# A nanobody against PTS fructose transporter subunit IIA

The target is PTS fructose transporter subunit IIA from an unclassified Erwinia.

Target sequence: MLQFIVATHGPLCQALIESAEMIFGELTGIKAVSLTNEGGIEAFRTEITKKIDDALLNHDGVLVLCDLLSGTPWNVASAHALHPERVGNVAVVAGVNLPLLLLAQEYSEEADPHFVATQLVKQVTEMVIQAMPVIHQTSEDF

Starting nanobody, numbered sequentially along the chain: QVQLVETGGGLVQPGGSLRLSCTASGFNFSISIMTWYRQAPGKQRELVAVILTRGSRANYTDSVRGRFTISRDNTKNMVYLQMNSLKPEDTAVYYCNVIFYNSWGQGTQVTVSS

The predicted pose of the binder on its target:
């Protein structure tokens, strides 16, 4: 079983969770960590470290879902994911959105956070789509 | 265009069972979250069940939990609602829907009466 952590600038993590709950109901294996102006990077680092450490006591791994590539949430989470003692048990994805969060709910029973990260990245690209007009063709149009 | 066709409704006695089906087209079904809603006469449409894109997770409103089962077949673009232990308060028109698209079919009438 994996623990998911949504880690974002400001309240985006909580808003995504609340929207997903509006759609599906109670989520499982999801926690939030917000980078706030009040706490800054140090409070964020302390909180996410505690959540990762606690999760690894009771879960096979942790997958951190961040808002922006190279932002503070990503950089701090990636330091955990790349740490020699954690590299097998912690993974990070950037670009979290509502479809990705809901899709993660279908992988909560998995054990390998890197496998799940790969699957989420692959599958979410099919869920960010442009509305396209339907173009009908008949044999006479060729 | 999203098209949703609900079937399988009917008249049934209390304690009976029905299986509703929804045939879906005009969108990528395998990446869509599917739902069932119902609307009783004079009431607002209410959510009954939701199923995630792979079909591995589903959730239900409290009044149907344990009696109804939502399922999907992504190879056939179909979603189902197995309705067991039916009660008179389950009487409604049942609709399937795509959660990210505001589209409705005609629905299928379920009537639970002695």
């Amino acid at each position: 079983m994996l623990q998911f952590i949504v880690a974002t600038h400001g309240p985006l993590c909580q808003a995504l969770i609340e929207s997903a709950e509006m759609i599906f109901g109670e989520l499982t294996g999801i926690k939030a960590v917000s980078l706030t102006n009040e706490g800054g990077i140090e409070a964020f680092r302390t909180e996410i470290t505690k959540k990762i450490d606690d999760a690894l006591l009771n879960h096979d791994g942790v997958l951190v879902l961040c808002d922006l590539l190279s932002g503070t949430p990503w950089n701090v989470a990636s330091a955990h994911a790349l740490h020699p003692e954690r590299v097998g048990n912690v993974a990070v994805v950037a670009g979290v959105n509502l479809p990705l969060l809901l899709l993660a709910q279908e992988y909560s029973e998995e054990a390998d956070p890197h496998f799940v990260a790969t699957q989420l990245v692959k599958q979410v690209t099919e869920m960010v789509i442009q509305a396209m007009p339907v173009i009908h063709q008949t044999s006479e149009d060729f | 265009q999203v098209q949703l066709v609900e079937t399988g409704g009917g008249l049934v006695q209390p304690g009976g069972s029905l299986r509703l089906s929804c045939t879906a087209s005009g969108f990528n079904f395998s990446i869509s979250i599917m739902t069932w809603y119902r609307q009783a006469p004079g009431k607002q449409r209410e959510l009954v069940a939701v199923i995630l894109t792979r079909g591995s997770r589903a959730n239900y409103t409290d009044s149907v939990r344990g009696r109804f089962t939502i399922s999907r077949d992504n190879t056939k673009n179909m979603v189902y609602l197995q309705m067991n232990s039916l009660k008179p308060e389950d009487t409604a028109v049942y609709y399937c829907n795509v959660i990210f698209y505001n589209s409705w079919g005609q629905g299928t009438q379920v009537t639970v009466s002695s």

The structures here are computed rather than measured, so every effect on binding is a prediction.

## Round 1: F100L

The binder's F100, in CDR3, rests against the target's I23. The binder bearing F100L is predicted to stick to the target worse than the running best, here the starting design. No reliable pose emerges, so any loss of contact from the smaller side chain remains conjecture. F100 stays.

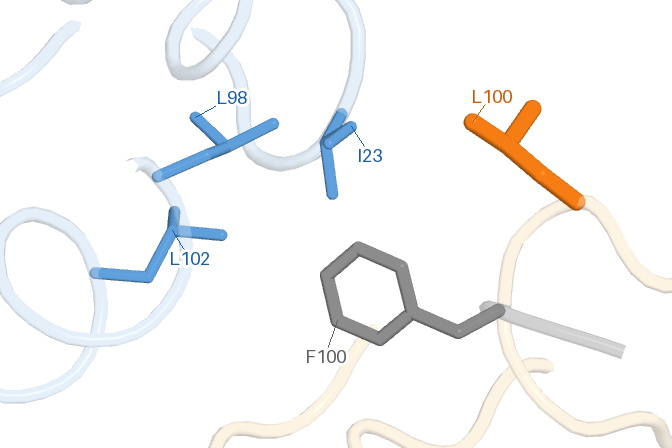
F100L laid onto the earlier pose near target I23, L98 and L102, with the old side chain gray, the new one orange and target residues blue. The close-ups each come from a single predicted structure, whose polar contacts are dashed; some don't hold up in repeat predictions, and the text doesn't count them.

## Round 2: L52R/R57M/N59V

These CDR2 residues all touch the target's F24. L52 and R57 also meet target E106, while R57 hydrogen-bonds to target T28 and Q105, and N59 to the F24 backbone. L52R/R57M/N59V is predicted to render the binder far less potent at binding, and is dropped. The pose is uncertain. A charge against F24 or the loss of N59's bonding amide could be responsible.

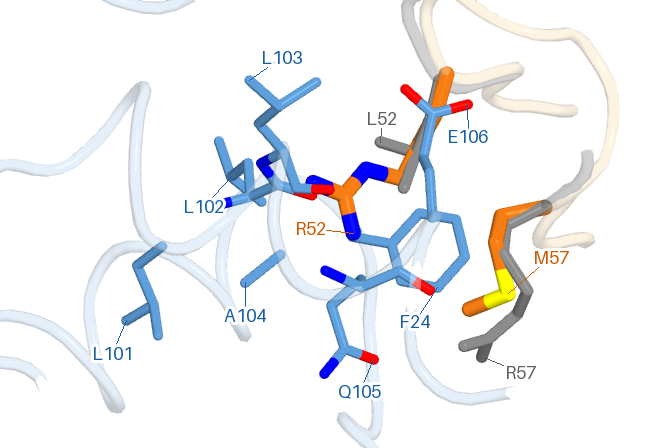
R57M and L52R laid onto the earlier pose near target F24, Q105 and E106.

## Round 3: R54L

In CDR2, R54 lies against the target's E106 and Y107, hydrogen-bonding to Y107 and, through its backbone, to E106. From what the model says, R54L likely enhances binding, and it becomes the running best.

Leucine gives up the Y107 bond but keeps the other contacts and reaches target L103. Binder R57 also gains a bond to target S108. A compact nonpolar side chain probably suits the leucine and tyrosine surface better than a flexible, charged one.

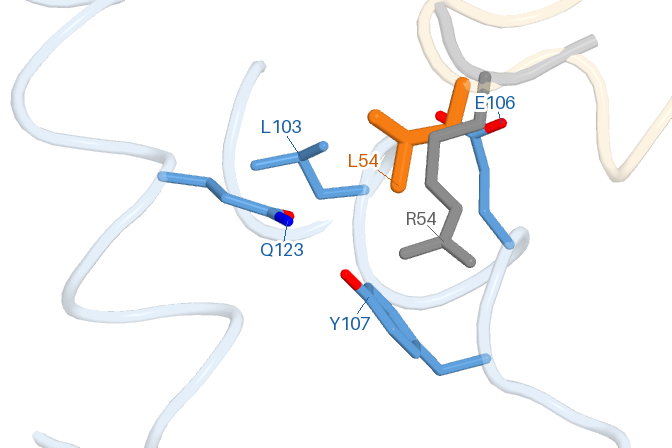
R54L beside target L103, E106, Y107 and Q123.

## Round 4: I31L/T53W/S56Y

I31 in CDR1 and T53 in CDR2 touch the target's M127, and both T53 and S56 hydrogen-bond to target E106. With I31L/T53W/S56Y, predicted affinity improves over the running best, and all three changes carry forward.

L31 still meets M127, while W53 spreads across target P99, L102, L103 and M127. W53 and Y56 hold E106 through backbone bonds, now joined by binder R57. Covering a hydrophobic patch with tryptophan is a plausible source of the gain, though no change is tested alone.

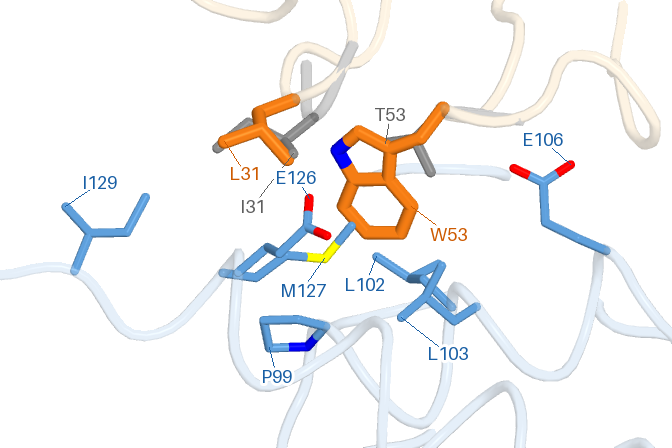
T53W and I31L near target P99, L102, L103, E106 and M127.

## Round 5: L54I

L54 now contacts the target's E106 and Y107, with a backbone bond to E106. L54I makes for an essentially unchanged binder in the prediction. Isoleucine repeats these contacts, suggesting that either branched shape fits. L54 stays.

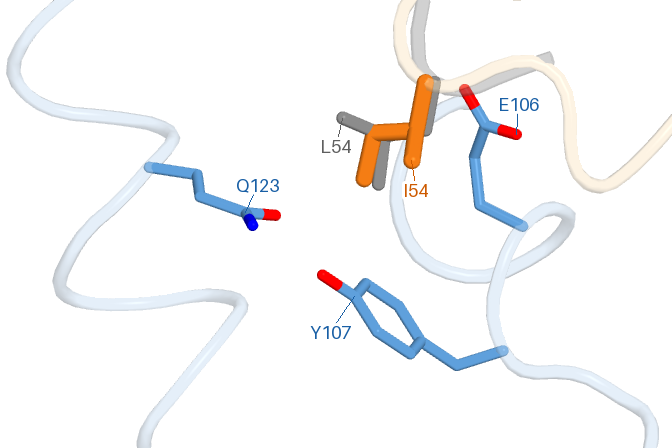
L54I beside target E106, Y107 and Q123.

## Round 6: W53T/Y56S/R57I

W53 covers the target's hydrophobic patch, Y56 lies against target E106, and R57 bonds to target T28, Q105, E106 and S108. W53T/Y56S/R57I is predicted to be highly detrimental to binding, and is dropped.

T53 and S56 recover their side-chain bonds to E106, but position 53 leaves the patch, binder L52 loses target L102, and I57 forms no hydrogen bonds. The restored polar contacts apparently cannot offset these combined losses.

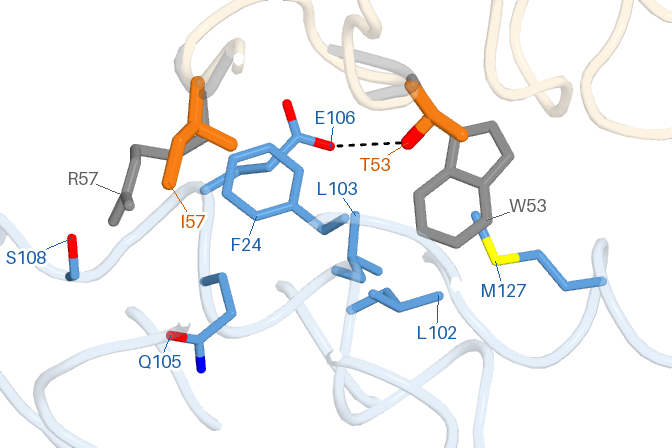
R57I and W53T near target F24, L102, L103, Q105, E106 and M127.

## Round 7: L31T/L54I/R57E

L31 touches the target's M127, L54 meets target E106 and Y107, and R57 rests on target F24 amid its hydrogen bonds. The binder bearing L31T/L54I/R57E is expected to hold the target less well than the running best, which stands.

T31 and I54 keep their contacts. E57 loses F24 and the bonds to target T28 and Q105, and sits near the target's negative E109. Since L54I alone is neutral, charge repulsion is a reasonable suspect, though T31 may contribute.

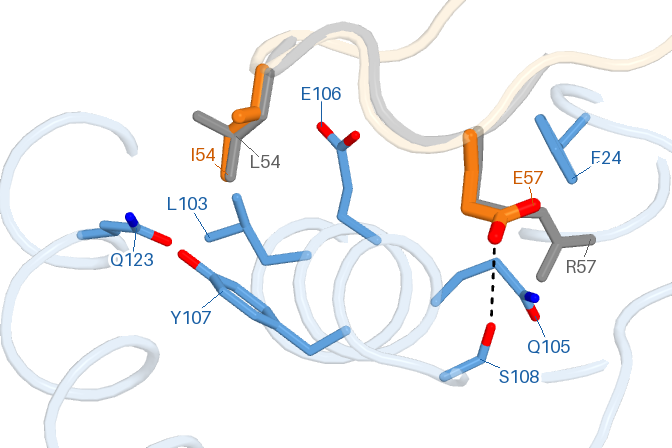
R57E and L54I near target F24, Q105, E106, Y107 and S108.

## Round 8: R57Y/A58E

R57 contacts the target's F24, Q105 and E106, while its CDR2 neighbor A58 only grazes F24. R57Y/A58E may render the binder less potent in the model, and is set aside.

Y57 lies against target F24, L27 and Q105 but loses E106 and its hydrogen bonds. E58 remains peripheral. The bulky ring may pull this part of the loop from E106, though the added charge could also matter.

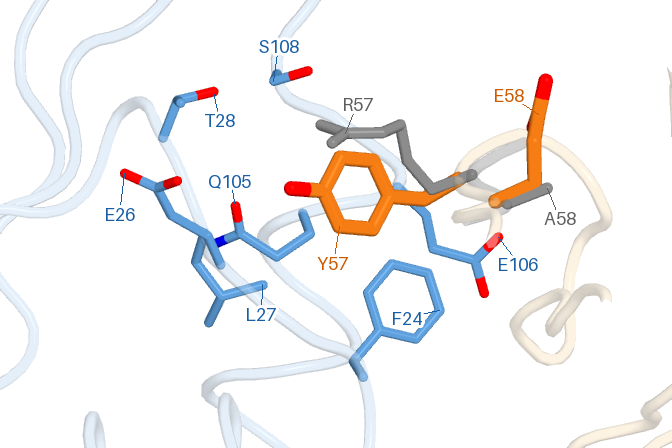
R57Y and A58E near target F24, L27, Q105 and E106.

## Round 9: R57T/N59D/F100V

R57 and N59 both touch the target's F24, N59 bonding to its backbone, and F100 meets target I23. From what the model says, R57T/N59D/F100V likely diminishes binding greatly, so it is discarded.

T57 bonds to target Q105 and E106, but D59 loses the F24 bond, V100 makes no lasting contact, and binder L52 leaves target L102. Aspartate lacks asparagine's hydrogen-bond donor, which may account for part of the decline.

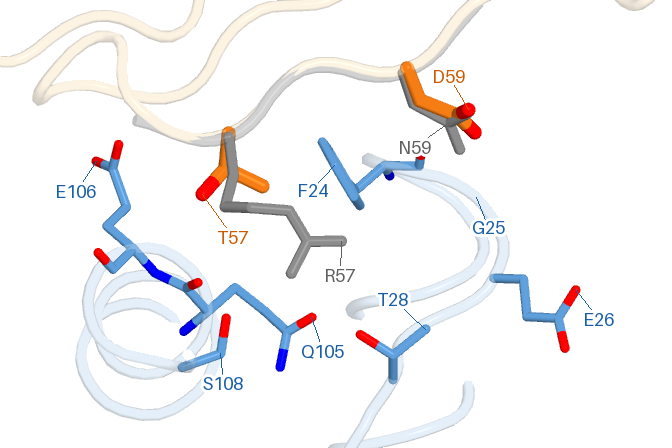
R57T and N59D near target F24, Q105 and E106.

## Round 10: G55N/N59Y

G55 in CDR2 bonds through its backbone to the target's E106, and N59 bonds to the backbone of target F24. Under G55N/N59Y, predicted affinity falls far below that of the running best, which is kept. No dependable pose is found. The turn may need glycine's flexibility, or tyrosine may be a poor substitute for the small amide.

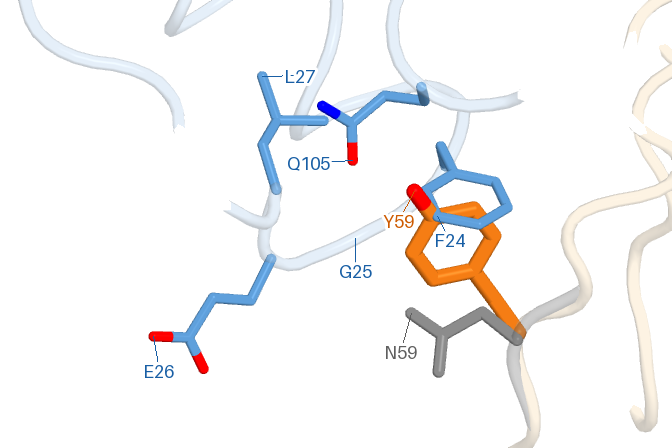
N59Y laid onto the earlier pose near target F24, G25 and E26.

## Round 11: F100L

F100 still contacts the target's I23, now alongside a remodeled CDR2. Here F100L makes for a binder of about the same predicted strength, and F100 is retained.

L100 has no lasting target contact, and binder G55 loses its bond to target E106. The contrast with round 1 suggests that the improved interface depends less on F100.

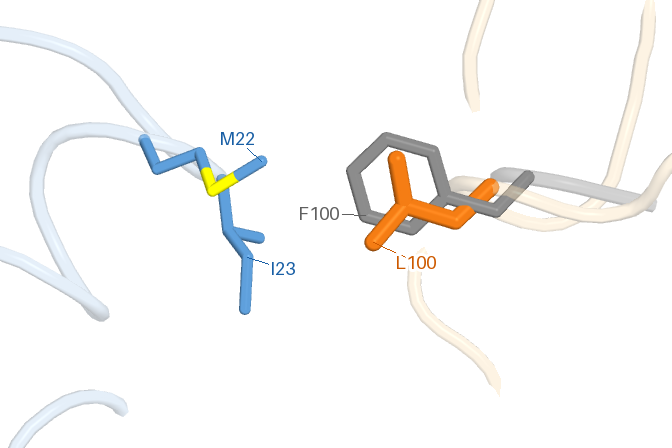
F100L beside target M22 and I23.

## Round 12: L31H/L52G/L54A

L31 meets the target's M127, L52 meets target F24, L102 and E106, and L54 meets target E106 and Y107. L31H/L52G/L54A is likely very detrimental to binding in the model, and is not kept.

The new residues make little or no contact, and the pose shifts. Binder I33 and V50 find new contacts, but W53 loses target P99, L102 and M127. The leucines may together hold the tryptophan over its patch.

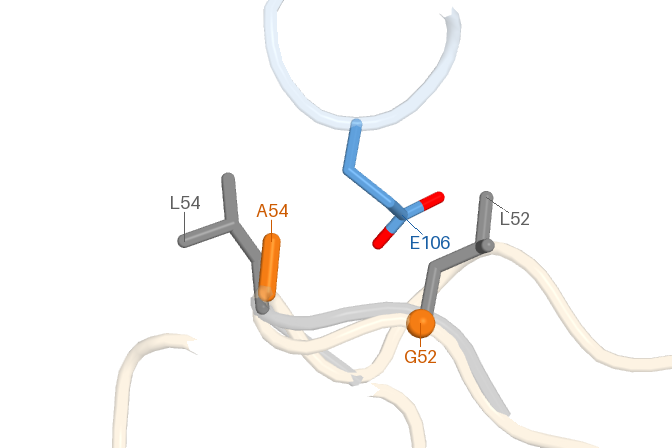
L52G and L54A near target E106, with the old binder laid onto the new pose.

## Round 13: L31T/L52E/R57N

L31 touches the target's M127, while L52 and R57 share target F24 and E106. The binder bearing L31T/L52E/R57N is predicted to stick far worse than the running best, and is dropped. Without a trustworthy pose the cause is unclear, but E52 would put a negative charge beside both E106 and nonpolar side chains.

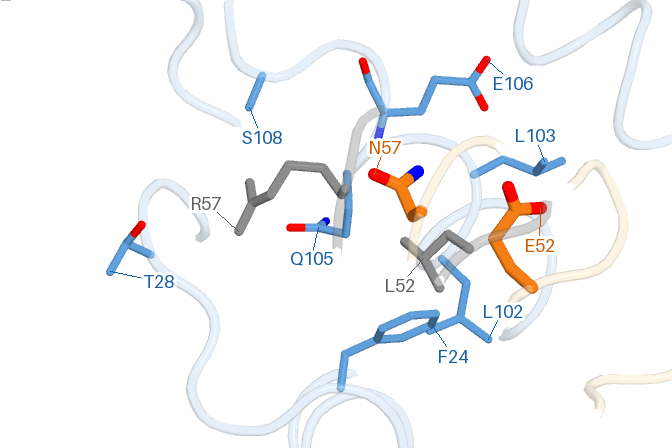
R57N and L52E near target F24, L102, Q105 and E106.

## Round 14: V50D/W53F/L54F

V50 in CDR2 touches the target's F24, W53 spans the patch from target P99 to M127, and L54 meets target E106 and Y107. V50D/W53F/L54F is expected to leave the binder much less potent, so the running best stands.

D50 puts a charge against F24. F53 misses P99, although F54 adds target L103 and Q123. Binder L52 loses target L102, and G55 and R57 lose backbone bonds to E106. Both the cost of shielding aspartate from water and a disturbed loop are plausible causes.

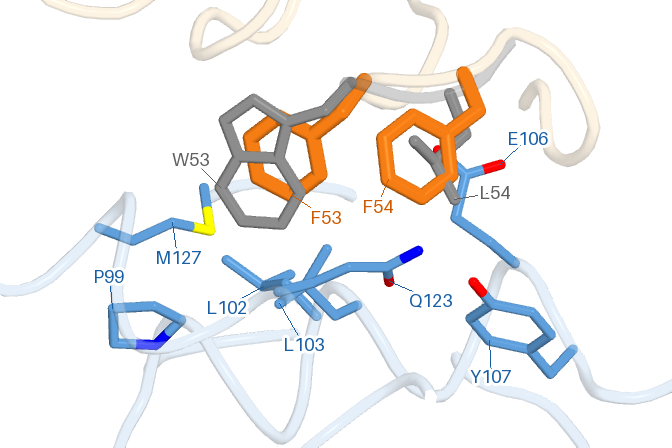
W53F and L54F near target P99, L102, L103, E106, Y107 and M127.

## Round 15: Y101S

The binder's Y101, in CDR3, makes no persistent target contact. From what the model says, Y101S likely has little effect on binding. Serine makes none either, as fits a position outside the interface. Y101 stays.

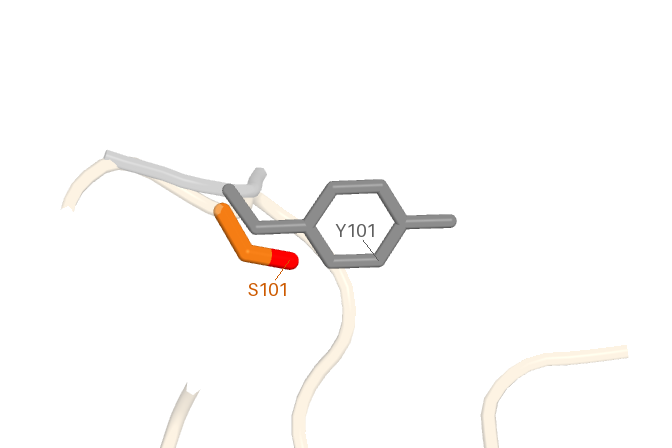
Y101S, with no target residue close enough to be drawn.

## Round 16: N28T/R57A

The binder's N28, in CDR1, has no stable target contact. R57 touches target F24, Q105 and E106 and hydrogen-bonds to target T28, Q105, E106 and S108. With N28T/R57A, predicted affinity rises above that of the running best, and both changes carry forward.

The binder's new T28 also stays off the interface. A57 keeps touching F24, Q105 and E106 and retains the backbone bond to E106, so arginine's side-chain bonds appear dispensable. Alanine may fit without the cost of immobilizing a long side chain, but the contacts do not explain the gain, and N28T may share in it.

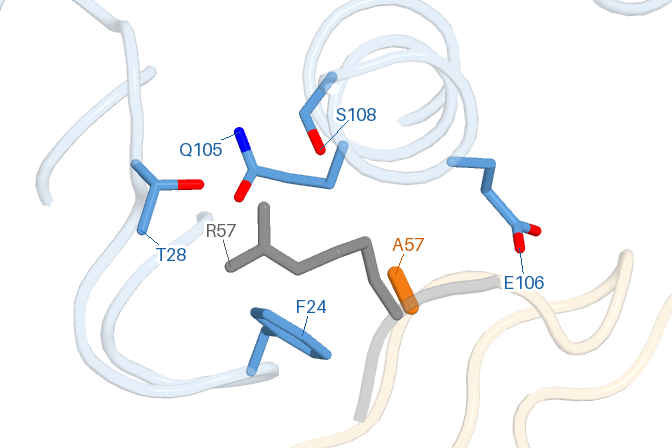
R57A near target F24, T28, Q105, E106 and S108.

## Round 17: L52A/Y56F

L52 bridges the target's F24, L102 and E106, while Y56 lies against E106 and bonds to it through the backbone. L52A/Y56F makes for a worse binder in the prediction, and is dropped.

F56 preserves the tyrosine's contacts, but A52 reaches only E106. Binder A57 loses its E106 bond, while N59 gains one to the backbone of target E26. Lost nonpolar contact at position 52 seems the likelier cause.

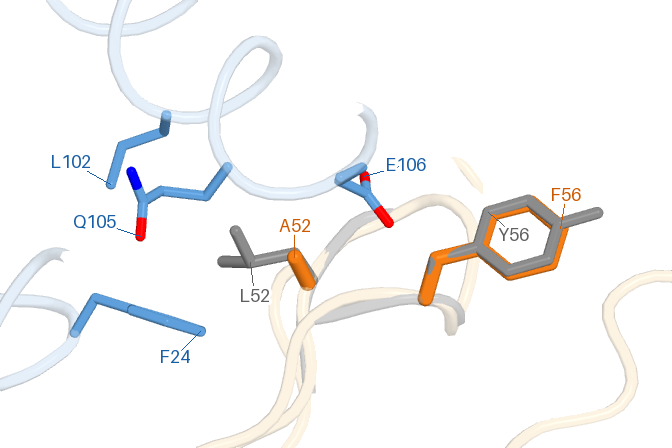
L52A and Y56F near target F24, L102, Q105 and E106.

## Round 18: W53P/Y56T

W53 covers the target's P99, L102, L103 and M127, and both W53 and Y56 make backbone bonds to target E106. W53P/Y56T is predicted to be detrimental to binding, and is not adopted.

P53 leaves the patch and only brushes E106, having no backbone NH to donate. T56 adds bonds to E106, but binder A57 loses its own. As in round 6, a small hydroxyl residue at 56 seems unable to compensate.

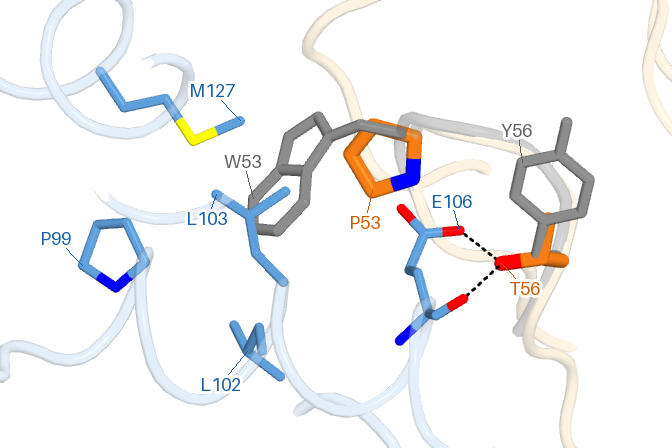
W53P and Y56T near target P99, L102, L103, E106 and M127.

## What the target wants from a binder

The best design overall comes from round 16. It carries N28T/I31L/T53W/R54L/S56Y/R57A, has a confidently modeled interface, and is predicted to bind far better than the start.

Final sequence: QVQLVETGGGLVQPGGSLRLSCTASGFTFSLSIMTWYRQAPGKQRELVAVILWLGYAANYTDSVRGRFTISRDNTKNMVYLQMNSLKPEDTAVYYCNVIFYNSWGQGTQVTVSS

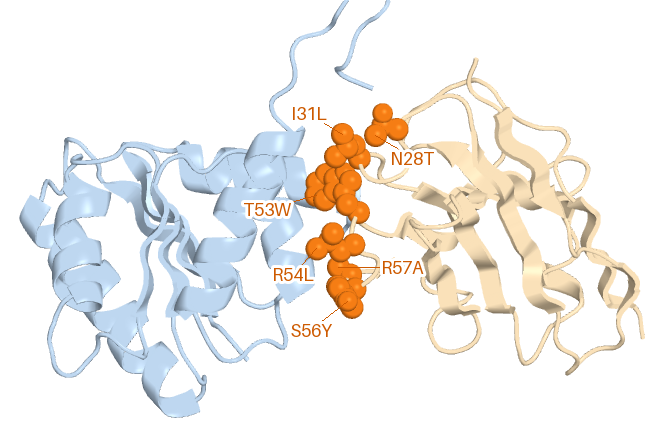
The final complex, with the target pale blue, the binder pale orange and side chains that differ from the start as orange spheres.

The predictions favor a CDR2 that holds the target's E106 through backbone hydrogen bonds from binder positions 53 to 57 and covers the neighboring helical surface with largely nonpolar side chains. They favor tryptophan at 53 for target P99, L102, L103 and M127, leucine at 52 for target F24 and L102, and leucine or isoleucine at 54 for target Y107. Glycine at 55, tyrosine at 56 and alanine at 57 complete the preferred loop.

Around it, the favored binder has V50 against target F24, N59 donating a bond to the F24 backbone, L31 against target M127, and I99 and F100 against target I23. F100 appears less important once the rest is improved, and binder position 101 tolerates serine.

The predictions disfavor charges at binder positions 50 and 52, an acid at 57 near target E109, smaller residues at 52 or 53, and replacement of G55 or N59. These cautions come from combined changes, so each is an inference about the individual position.